# Side-chain replacements in a nanobody against a putative amidophosphoribosyltransferase

The starting design is a nanobody that rests all three CDR loops on a patch of helices and loops in a putative amidophosphoribosyltransferase from Halobacteroidaceae. All structures and binding outcomes here are computed predictions, untested by experiment.

Target sequence: MVKLILSKLATALLELFYPSFPQCPSCGSEFKPQEISLCNKCITKIEFITDDFCQQCGKSIGAKERFCQECRQRRFFFAEARAVGIYEQGLKQYIKQLKYDGYQSLARPLGELLSIYTQQFYDLKEIDLITYIPVHQERMEERGFNQAYLLARELGENTNLPVKSLLARQKNTIKQSKLSRQERLENVQNKFKVEQGHLVKEQKILLVDDIYTTGATVNEASRILLNHSAHSIKVITLATGRGINS

Starting nanobody: EVQLVESGGGLVQPGGSLRLSCAASGRTRRIMILAWYRQAPGKGRELVAGINIFGVTEYADSVKGRFTISRDNAKNTLYLQMNSLRPEDTAVYYCVADRGSGGRGLSPRSIPPDYWGQGTLVTVSS

Folding the sequences together gives this model.
């Protein structure tokens, strides 16, 4: 008991004279966190999407355009999608670190970015719950985590919104040659099934993923959630690309 | 539109302190950067301190260690705590807001501000 108390006192005295700052989860540099748990140098490597974005998918576009070329030509099941930044340089690096290099501590600052962007672009009163894109079972066994879940969890904590596991990946056990035309369209387009379907009905859902490319993944997830009577789907991701203007 | 209203200016002795406030109203959801600029008599407007939506701050060299920028997102209010005031700090102080059109890092120094307040006079004189 006395040794433990003296050891704690010595540690407290060292912290008083030599305070330690946390290290940036991306670059390892010491920094003083503020609203984001990522150092300023790493934040400045992100090309944020702030204005001049496609009103449907959130991709960066020219100032005079409301929709990118793809979104003028397609209909989507989600109401809108927004992204924090461009999938280039710093943000691309941070997403790769989270997914492949075991930097799971990056989920916290990246989820903090999602929270700030969600509040900037969406009205939280118009969101009942958060769900996320599931990973394949093989990916879960290799990594031990779902990066979209980690991001959604951090977003839910920062926004006080419930996070629910509503989607699972389907195994592709049926050869397409054995399916009707309608079944082939559903099988090709939809790799998901709904879990806990009783939690979906009439809900305004915020769907989380790490990257928006063509929107195929989030669109298919949105389709099946709407088929289970969701009220509406909005999408938030960390990264997307630049849209093509006509 | 965004409206910015400053308060807290006044006369103060050298070495004294003031706290400036700026209330933001209107369509504030797209504001990515808030800052304080100042204009001394006969001089141009200069950045004093800025803060972005992530809490990243920047200060003019002349005010580092003496001034602190902060914000209250719930109240849509920006603050500037000014300590150890000097006669050369005498200026009209402006609250400014920007939508971050430059995009990268959202640095308060990167772009000219979109919206300006009316200004509040700070006079540092014995």
């Amino acid at each position: 008991m006395v040794k433990l108390i003296l050891s704690k006192l010595a540690t407290a005295l060292l912290e008083l004279f030599y305070p330690s700052f946390p290290q940036c989860p991306s670059c390892g540099s010491e920094f003083k966190p503020q609203e984001i748990s990522l150092c300023n140098k790493c934040i400045t490597k992100i090309e944020f999407i702030t204005d001049d974005f496609c009103q449907q998918c959130g991709k960066s576009i020219g100032a005079k355009e409301r929709f990118c070329q793809e979104c003028r030509q397609r209909r989507f099941f989600f109401a809108e999608a927004r992204a924090v930044g461009i999938y280039e340089q710093g943000l691309k690096q941070y997403i790769k670190q989270l997914k492949y290099d075991g930097y799971q501590s990056l989920a916290r600052p990246l989820g903090e970015l999602l929270s700030i962007y969600t509040q900037q672009f969406y009205d939280l009163k118009e969101i009942d719950l958060i769900t996320y894109i599931p990973v394949h079972q093989e990916r879960m066994e290799e990594r031990g985590f779902n990066q979209a879940y980690l991001l959604a969890r951090e977003l839910g904590e920062n926004t006080n919104l419930p996070v629910k596991s509503l989607l699972a990946r389907q195994k592709n056990t049926i050869k397409q040659s054995k399916l009707s035309r309608q079944e082939r369209l559903e099988n090709v387009q939809n790799k998901f099934k709904v879990e806990q379907g009783h939690l979906v009905k009439e809900q305004k859902i915020l769907l989380v993923d790490d990257i928006y490319t063509t929107g195929a993944t989030v669109n298919e997830a949105s389709r099946i959630l709407l088929n289970h009577s969701a009220h509406s789907i909005k999408v938030i991701t960390l990264a997307t690309g630049r849209g093509i203007n006509s | 539109e965004v409206q910015l209203v400053e308060s807290g200016g006044g006369l103060v002795q050298p070495g004294g302190s003031l706290r400036l406030s700026c209330a933001a109203s209107g369509r504030t959801r797209r504001i990515m950067i808030l800052a304080w600029y100042r204009q001394a008599p006969g001089k141009g407007r200069e950045l004093v301190a800025g803060i972005n939506i992530f809490g990243v701050t920047e200060y003019a060299d002349s005010v580092k260690g003496r001034f602190t920028i902060s914000r209250d997102n719930a109240k849509n209010t920006l603050y500037l705590q000014m300590n150890s005031l000097r006669p050369e700090d005498t200026a009209v102080y402006y609250c400014v807001a920007d939508r971050g059109s430059g995009g990268r890092g959202l640095s308060p120094r990167s772009i000219p501000p979109d919206y300006w307040g009316q200004g509040t006079l700070v006079t540092v004189s014995s």

Numbering is sequential along each chain, with no antibody scheme. In CDR2, Phe54 sits among the target's Ile36, Phe48, Leu113, Ile116 and Tyr117, flanked by the binder's Ile53 and Val56. CDR1 reaches the target's Thr50, Phe121 and Tyr122. CDR3 runs along target residues Phe48 to Asp51, with which the binder's Arg99 forms a salt bridge at the aspartate. Each trial modifies the parent, meaning the best design so far.

## Trial 1: R30V/G103F

Arg30 in CDR1 lies against the target's Phe53 and Phe121, while Gly103 in CDR3 shares a backbone hydrogen bond with target Phe48. Predicted binding by R30V/G103F trails that of the parent. The variant has no reliable pose. A phenyl ring may crowd the backbone pairing, but either replacement could be responsible.

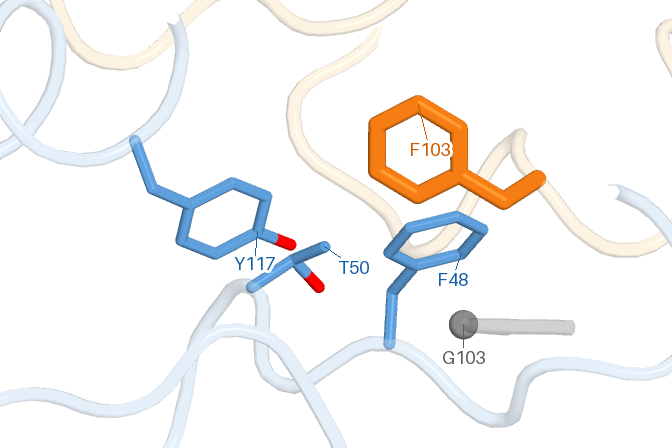
G103F is overlaid on the parent's pose, with the old residue gray, the new one orange, and target Phe48, Thr50 and Tyr117 blue. Only one of the repeated predictions is pictured each time, with dashes for its possible hydrogen bonds; the text follows the consensus of the predictions, so the two can differ.

## Trial 2: G55K

Gly55 in CDR2 only grazes the target's Gln34 and Glu35. Judged against the parent, G55K has a looser modelled hold. It cannot be placed with confidence. Although lysine could in principle pair with Glu35, this turn may need glycine's small size or backbone freedom.

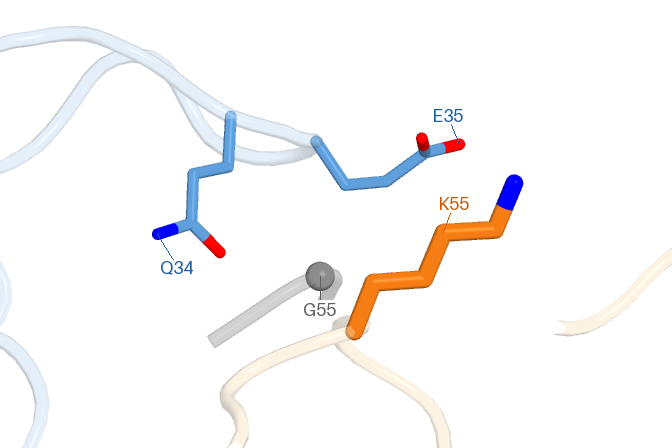
G55K is shown beside target Gln34 and Glu35.

## Trial 3: R30G

This replacement removes the Arg30 side chain that lies on target Phe53 and Phe121. R30G is predicted to bind about as well as the parent, which is retained. Gly30 just brushes target Gln120, and the Arg99 salt bridge disappears. However, the binder's Arg29 gains packing and a salt bridge with target Asp123, and its Ser101 meets target Asp51. These gains may offset the losses.

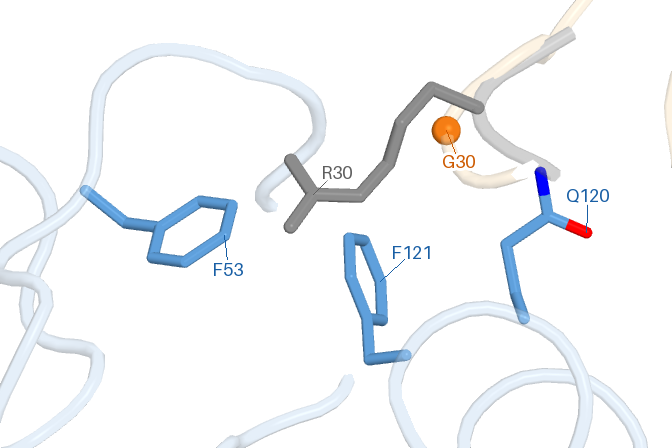
R30G is shown with target Phe53, Gln120 and Phe121.

## Trial 4: R29L

Arg29 in CDR1 hydrogen-bonds to the backbone of target Tyr122. With R29L, the computed interaction loses much of its strength against the parent. No dependable pose emerges. Leucine is shorter and its side chain cannot donate a hydrogen bond, so a polar anchor is probably lost.

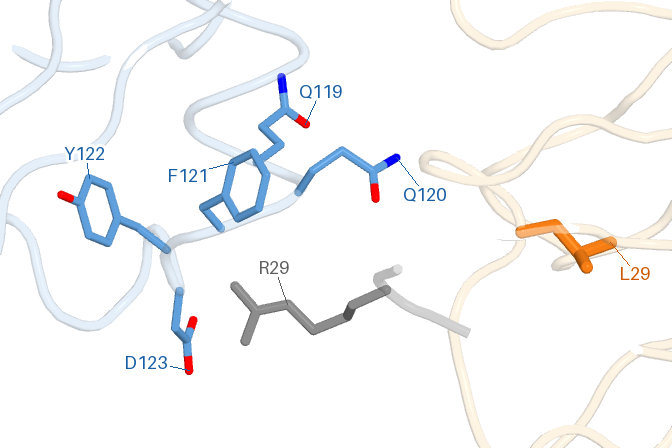
R29L is overlaid on the parent's pose beside target Gln119 through Asp123.

## Trial 5: G105N

Gly105 in CDR3 makes no consistent contact with the target. Predicted binding by G105N resembles that of the parent, so glycine stays. Asn105 skims target Thr44 and Ile46, and the binder's Arg29 backbone gains a hydrogen bond to target Gln120. There seems to be room for a side chain, though such light contact adds little.

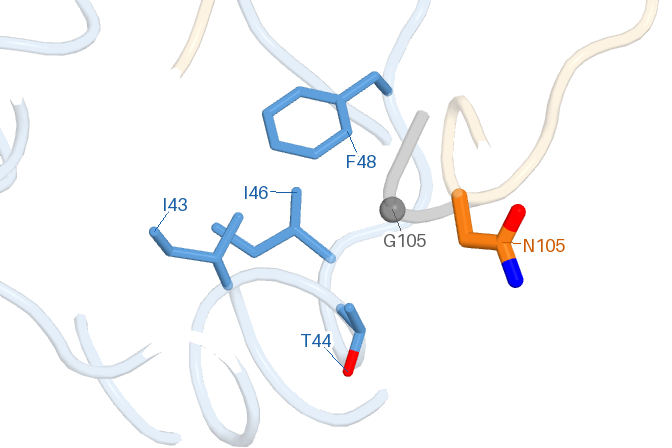
G105N is shown near target Ile43, Thr44, Ile46 and Phe48.

## Trial 6: R30W

Tryptophan replaces Arg30, next to the target's Phe53 and Phe121. The modelled hold of R30W is far looser than the parent's. Its placement is uncertain. Since glycine is tolerated here, the trouble is more likely the fit of a bulky, rigid ring than the loss of arginine.

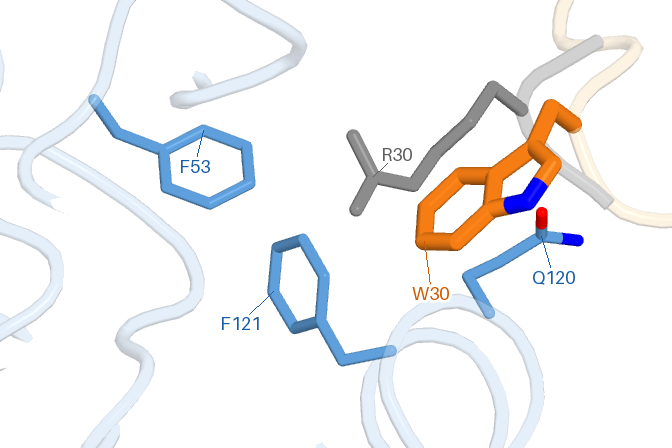
R30W is shown with target Phe53, Gln120 and Phe121.

## Trial 7: F54Y/T57V

In CDR2, Phe54 occupies the target's hydrophobic cluster and Thr57 lightly touches target Gln34. F54Y/T57V is predicted to be about equivalent to the parent and is not carried forward. Tyr54 keeps the packing against target Ile36, Phe48, Leu113 and Ile116 but loses Tyr117, while Val57 grazes target Asn40. Retaining the aromatic ring probably preserves most of the fit.

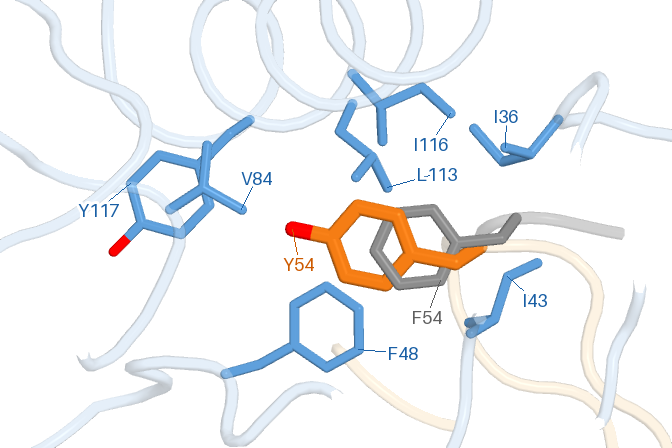
F54Y is shown among target residues including Ile36, Phe48, Leu113, Ile116 and Tyr117.

## Trial 8: R30G/M32L

In CDR1, Arg30 contacts target Phe53 and Phe121, and Met32 rests on target Thr50. The computed interaction of R30G/M32L loses strength against the parent. There is no trustworthy pose to inspect. Because R30G alone is neutral, suspicion falls on Leu32 or on the combination; a shorter, branched side chain may reach the surface less well than methionine.

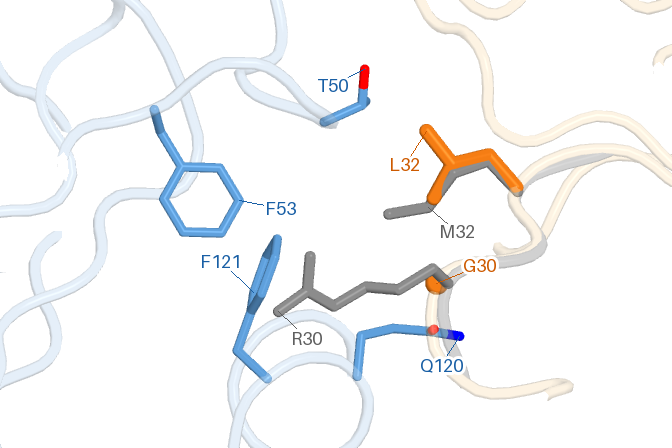
R30G/M32L is overlaid on the parent's pose with target Thr50, Phe53, Gln120 and Phe121.

## Trial 9: F54R/G100R

Arginines replace Phe54, in the hydrophobic cluster, and Gly100 in CDR3, whose backbone hydrogen-bonds to target Thr50. Predicted binding by F54R/G100R falls far behind that of the parent. The pose is unresolved. Burying a charge among nonpolar side chains is a plausible cause, although Arg100 may also disturb CDR3.

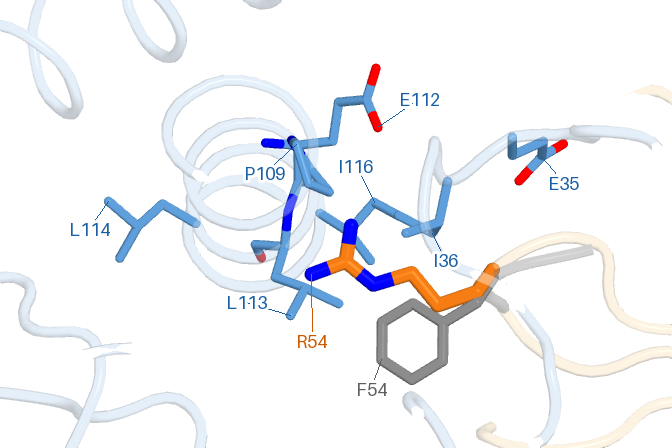
F54R is overlaid on the parent's pose near target residues including Ile36, Glu112, Leu113 and Ile116.

## Trial 10: G105E

Glutamate replaces Gly105, which has no steady partner on the target. Judged against the parent, G105E has a far looser predicted hold. No reliable contacts are available to explain it. As asparagine is tolerated, the negative charge is suspect, perhaps through repulsion from the target loop carrying Glu47.

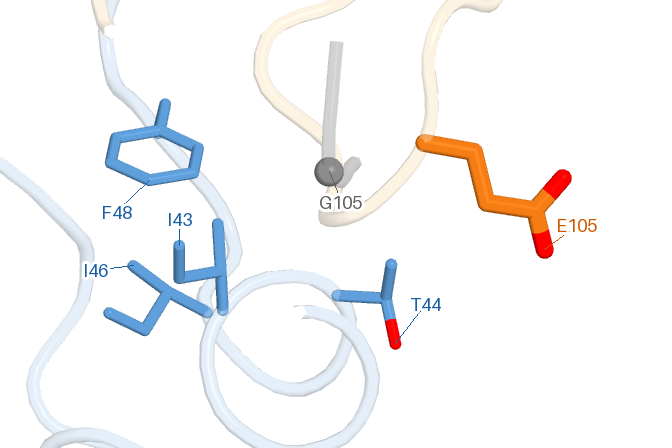
G105E is overlaid on the parent's pose near target Ile43, Thr44, Ile46 and Phe48.

## Trial 11: L106H

Leu106 in CDR3 leans on the target's Phe48 and Thr50. L106H is modelled as a poorer binder than the parent. It settles into no convincing pose. A polar imidazole is probably a weak substitute for leucine against the phenyl ring.

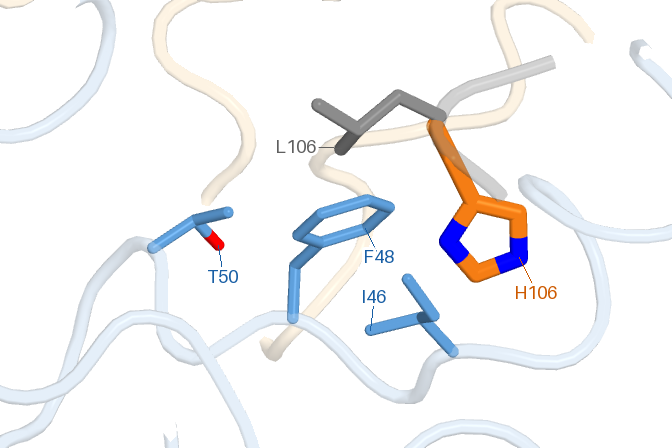
L106H is shown with target Ile46, Phe48 and Thr50.

## Trial 12: R30H

Histidine takes the place of Arg30 against target Phe53 and Phe121. The interaction made by R30H is predicted to weaken relative to the parent. Its geometry is uncertain, but together with tryptophan it suggests that rings fit here less well than a flexible side chain or none.

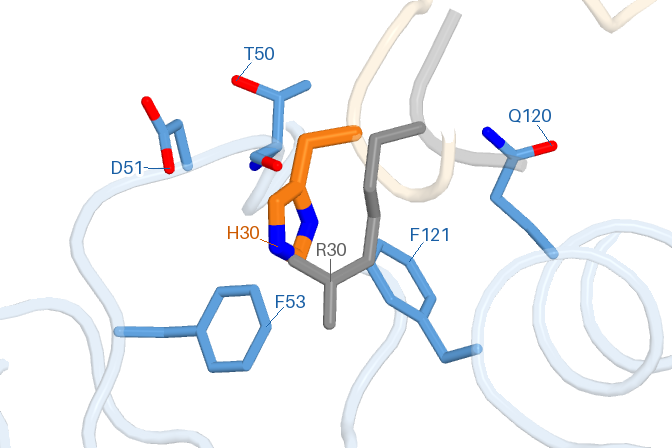
R30H is shown with target Thr50, Asp51, Phe53, Gln120 and Phe121.

## Trial 13: L106I

Leu106, in contact with target Phe48 and Thr50, becomes its isomer. Computed binding by L106I trails that of the parent. Again the pose is unreliable. Isoleucine is similarly hydrophobic but branches closer to the backbone, so shape seems to matter here too.

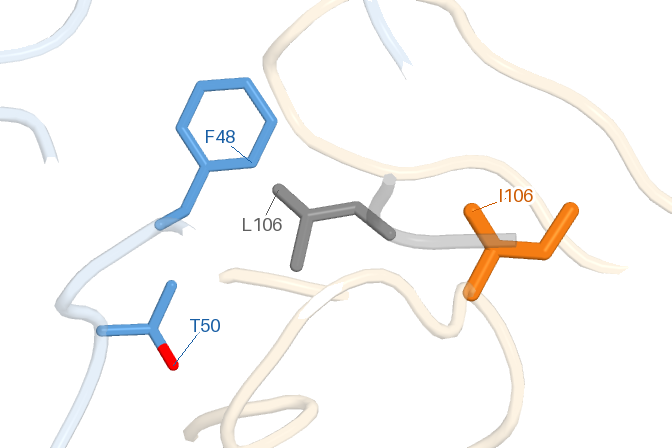
L106I is shown beside target Phe48 and Thr50.

## Trial 14: M32W

Met32 in CDR1 packs only against target Thr50. The predicted hold of M32W is far firmer than the parent's, and it becomes the new parent.

Trp32 keeps Thr50 and also reaches target Tyr117, Gln120 and Phe121. The binder's Arg30 gains packing and a backbone hydrogen bond with Gln120, while its Arg29 trades the bond to target Tyr122 for packing on Asp123. CDR3 loses the Arg99 salt bridge and the Gly100 hydrogen bond. The broad indole probably outweighs these losses by bridging the target's Thr50 loop and the aromatic face of the neighbouring helix.

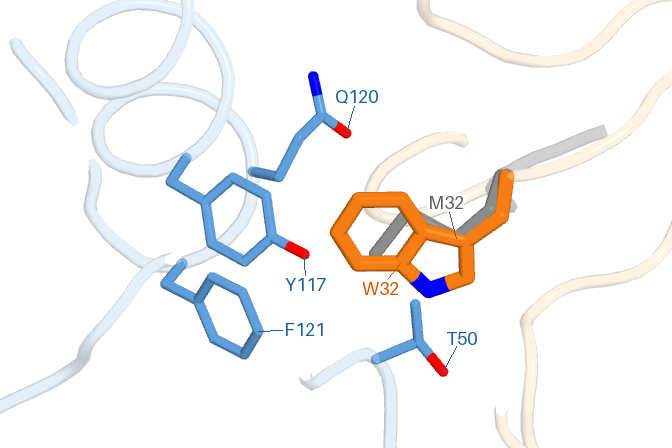
M32W is shown with target Thr50, Tyr117, Gln120 and Phe121.

## Trial 15: G105R

In the Trp32 parent, Gly105 still lacks a steady target contact. G105R is predicted to be an equivalent binder and is not adopted in this trial. Arg105 hydrogen-bonds to the backbones of target Thr44 and Lys45 and lies against Ile46. The binder's Arg30 and Arg104 also gain bonds to the backbones of target Gln120 and Phe48, respectively. The cost of desolvating and ordering arginine may cancel these gains.

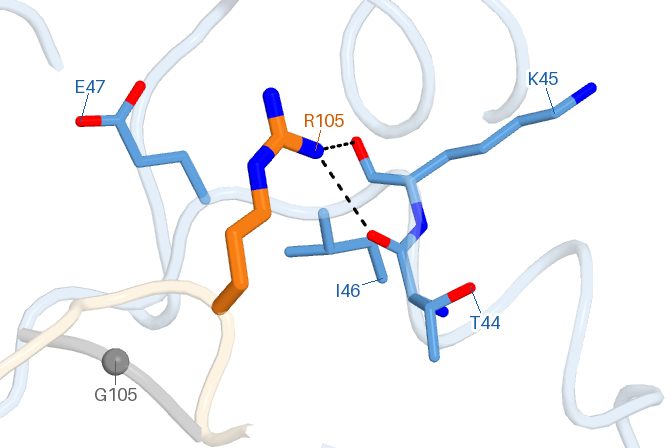
G105R is shown with the parent overlaid on the new pose, beside target Thr44 through Glu47.

## Trial 16: G103V

Gly103 in CDR3 now only brushes target Thr50. With G103V, the computed interaction gains strength over the parent, and valine is carried forward with Trp32.

Val103 packs against target Glu47 and Ile86, and the binder's Gly102 forms backbone hydrogen bonds with target Thr50 and Asp51. In CDR1, Arg29 leaves target Asp123 and regains the Tyr122 backbone, while Trp32 loses its packing on target Gln120. Valine probably helps both by covering more surface and by favoring an extended backbone suited to pairing with the target loop.

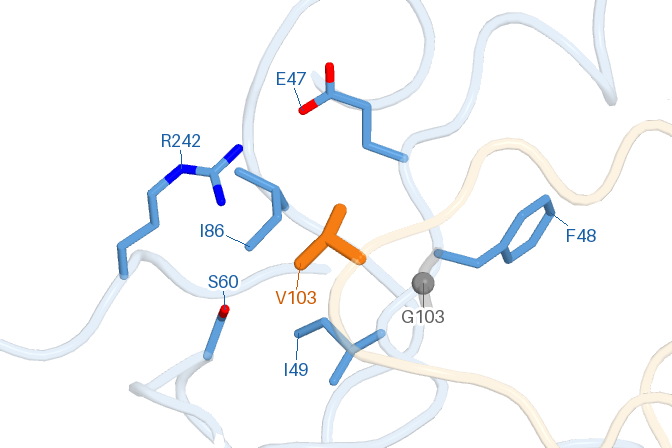
G103V is shown with the parent overlaid on the new pose, among target residues including Glu47, Phe48, Ile49 and Ile86.

## Trial 17: G105R/P112R

In the current parent's CDR3, Gly105 grazes target Thr44, Ile46 and Phe48, and Pro112 has no steady target contact. Predicted binding by G105R/P112R surpasses that of the parent, and both replacements are kept.

Arg105 rests on target Thr44, while Arg112 finds no consistent partner. The binder's Phe54 exchanges target Ile36 for Ile43, and Trp32 loses a hydrogen bond to the target's Thr50 backbone. These contacts do not readily explain the gain. G105R alone was neutral before Val103 arrived, so the benefit could come from Arg112, from Arg105 in its new setting, or from both.

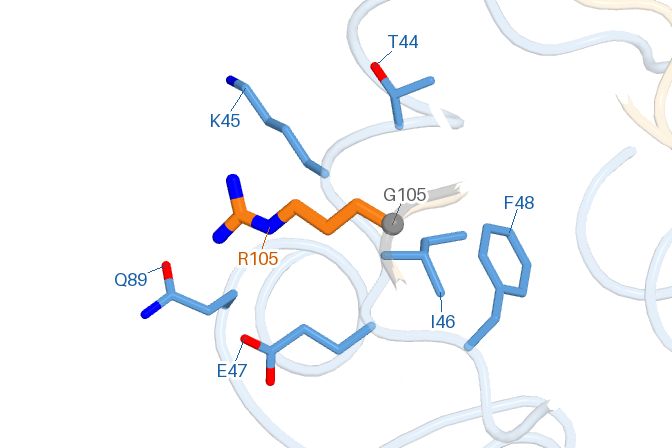
G105R is shown with target Thr44 through Phe48 and Gln89.

## The M32W/G103V/G105R/P112R design

This variant ranks highest in the series. It has a confidently modelled interface and is predicted to bind far better than the starting design.

Final nanobody: EVQLVESGGGLVQPGGSLRLSCAASGRTRRIWILAWYRQAPGKGRELVAGINIFGVTEYADSVKGRFTISRDNAKNTLYLQMNSLRPEDTAVYYCVADRGSGVRRLSPRSIRPDYWGQGTLVTVSS

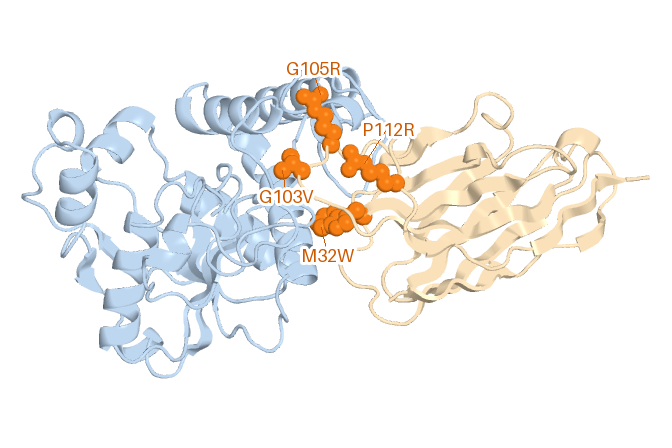
The final complex is shown with the target pale blue, the binder pale orange, and side chains that differ from the start as orange spheres.

## What this target wants from a binder

The predictions favor two aromatic anchors. Tryptophan at binder position 32 spans the target's Thr50, Tyr117 and Phe121. Phenylalanine at 54 fills the cluster around target Phe48, Leu113 and Ile116, where tyrosine also appears acceptable.

Around these anchors, they favor arginine at 29 to reach the target's Tyr122 backbone, valine at 103 against its Glu47 and Ile86, and leucine at 106 on its Phe48 and Thr50. The CDR3 backbone pairs along the target's Phe48 to Asp51 loop. Arginines at 105 and 112 are favored together, with their separate contributions unresolved.

The predictions argue against leucine at 29, tryptophan or histidine at 30, lysine at 55, glutamate at 105, and histidine or isoleucine at 106. Valine at 30, leucine at 32, arginine at 54 or 100, and phenylalanine at 103 are also suspect, though each appears only in a paired replacement.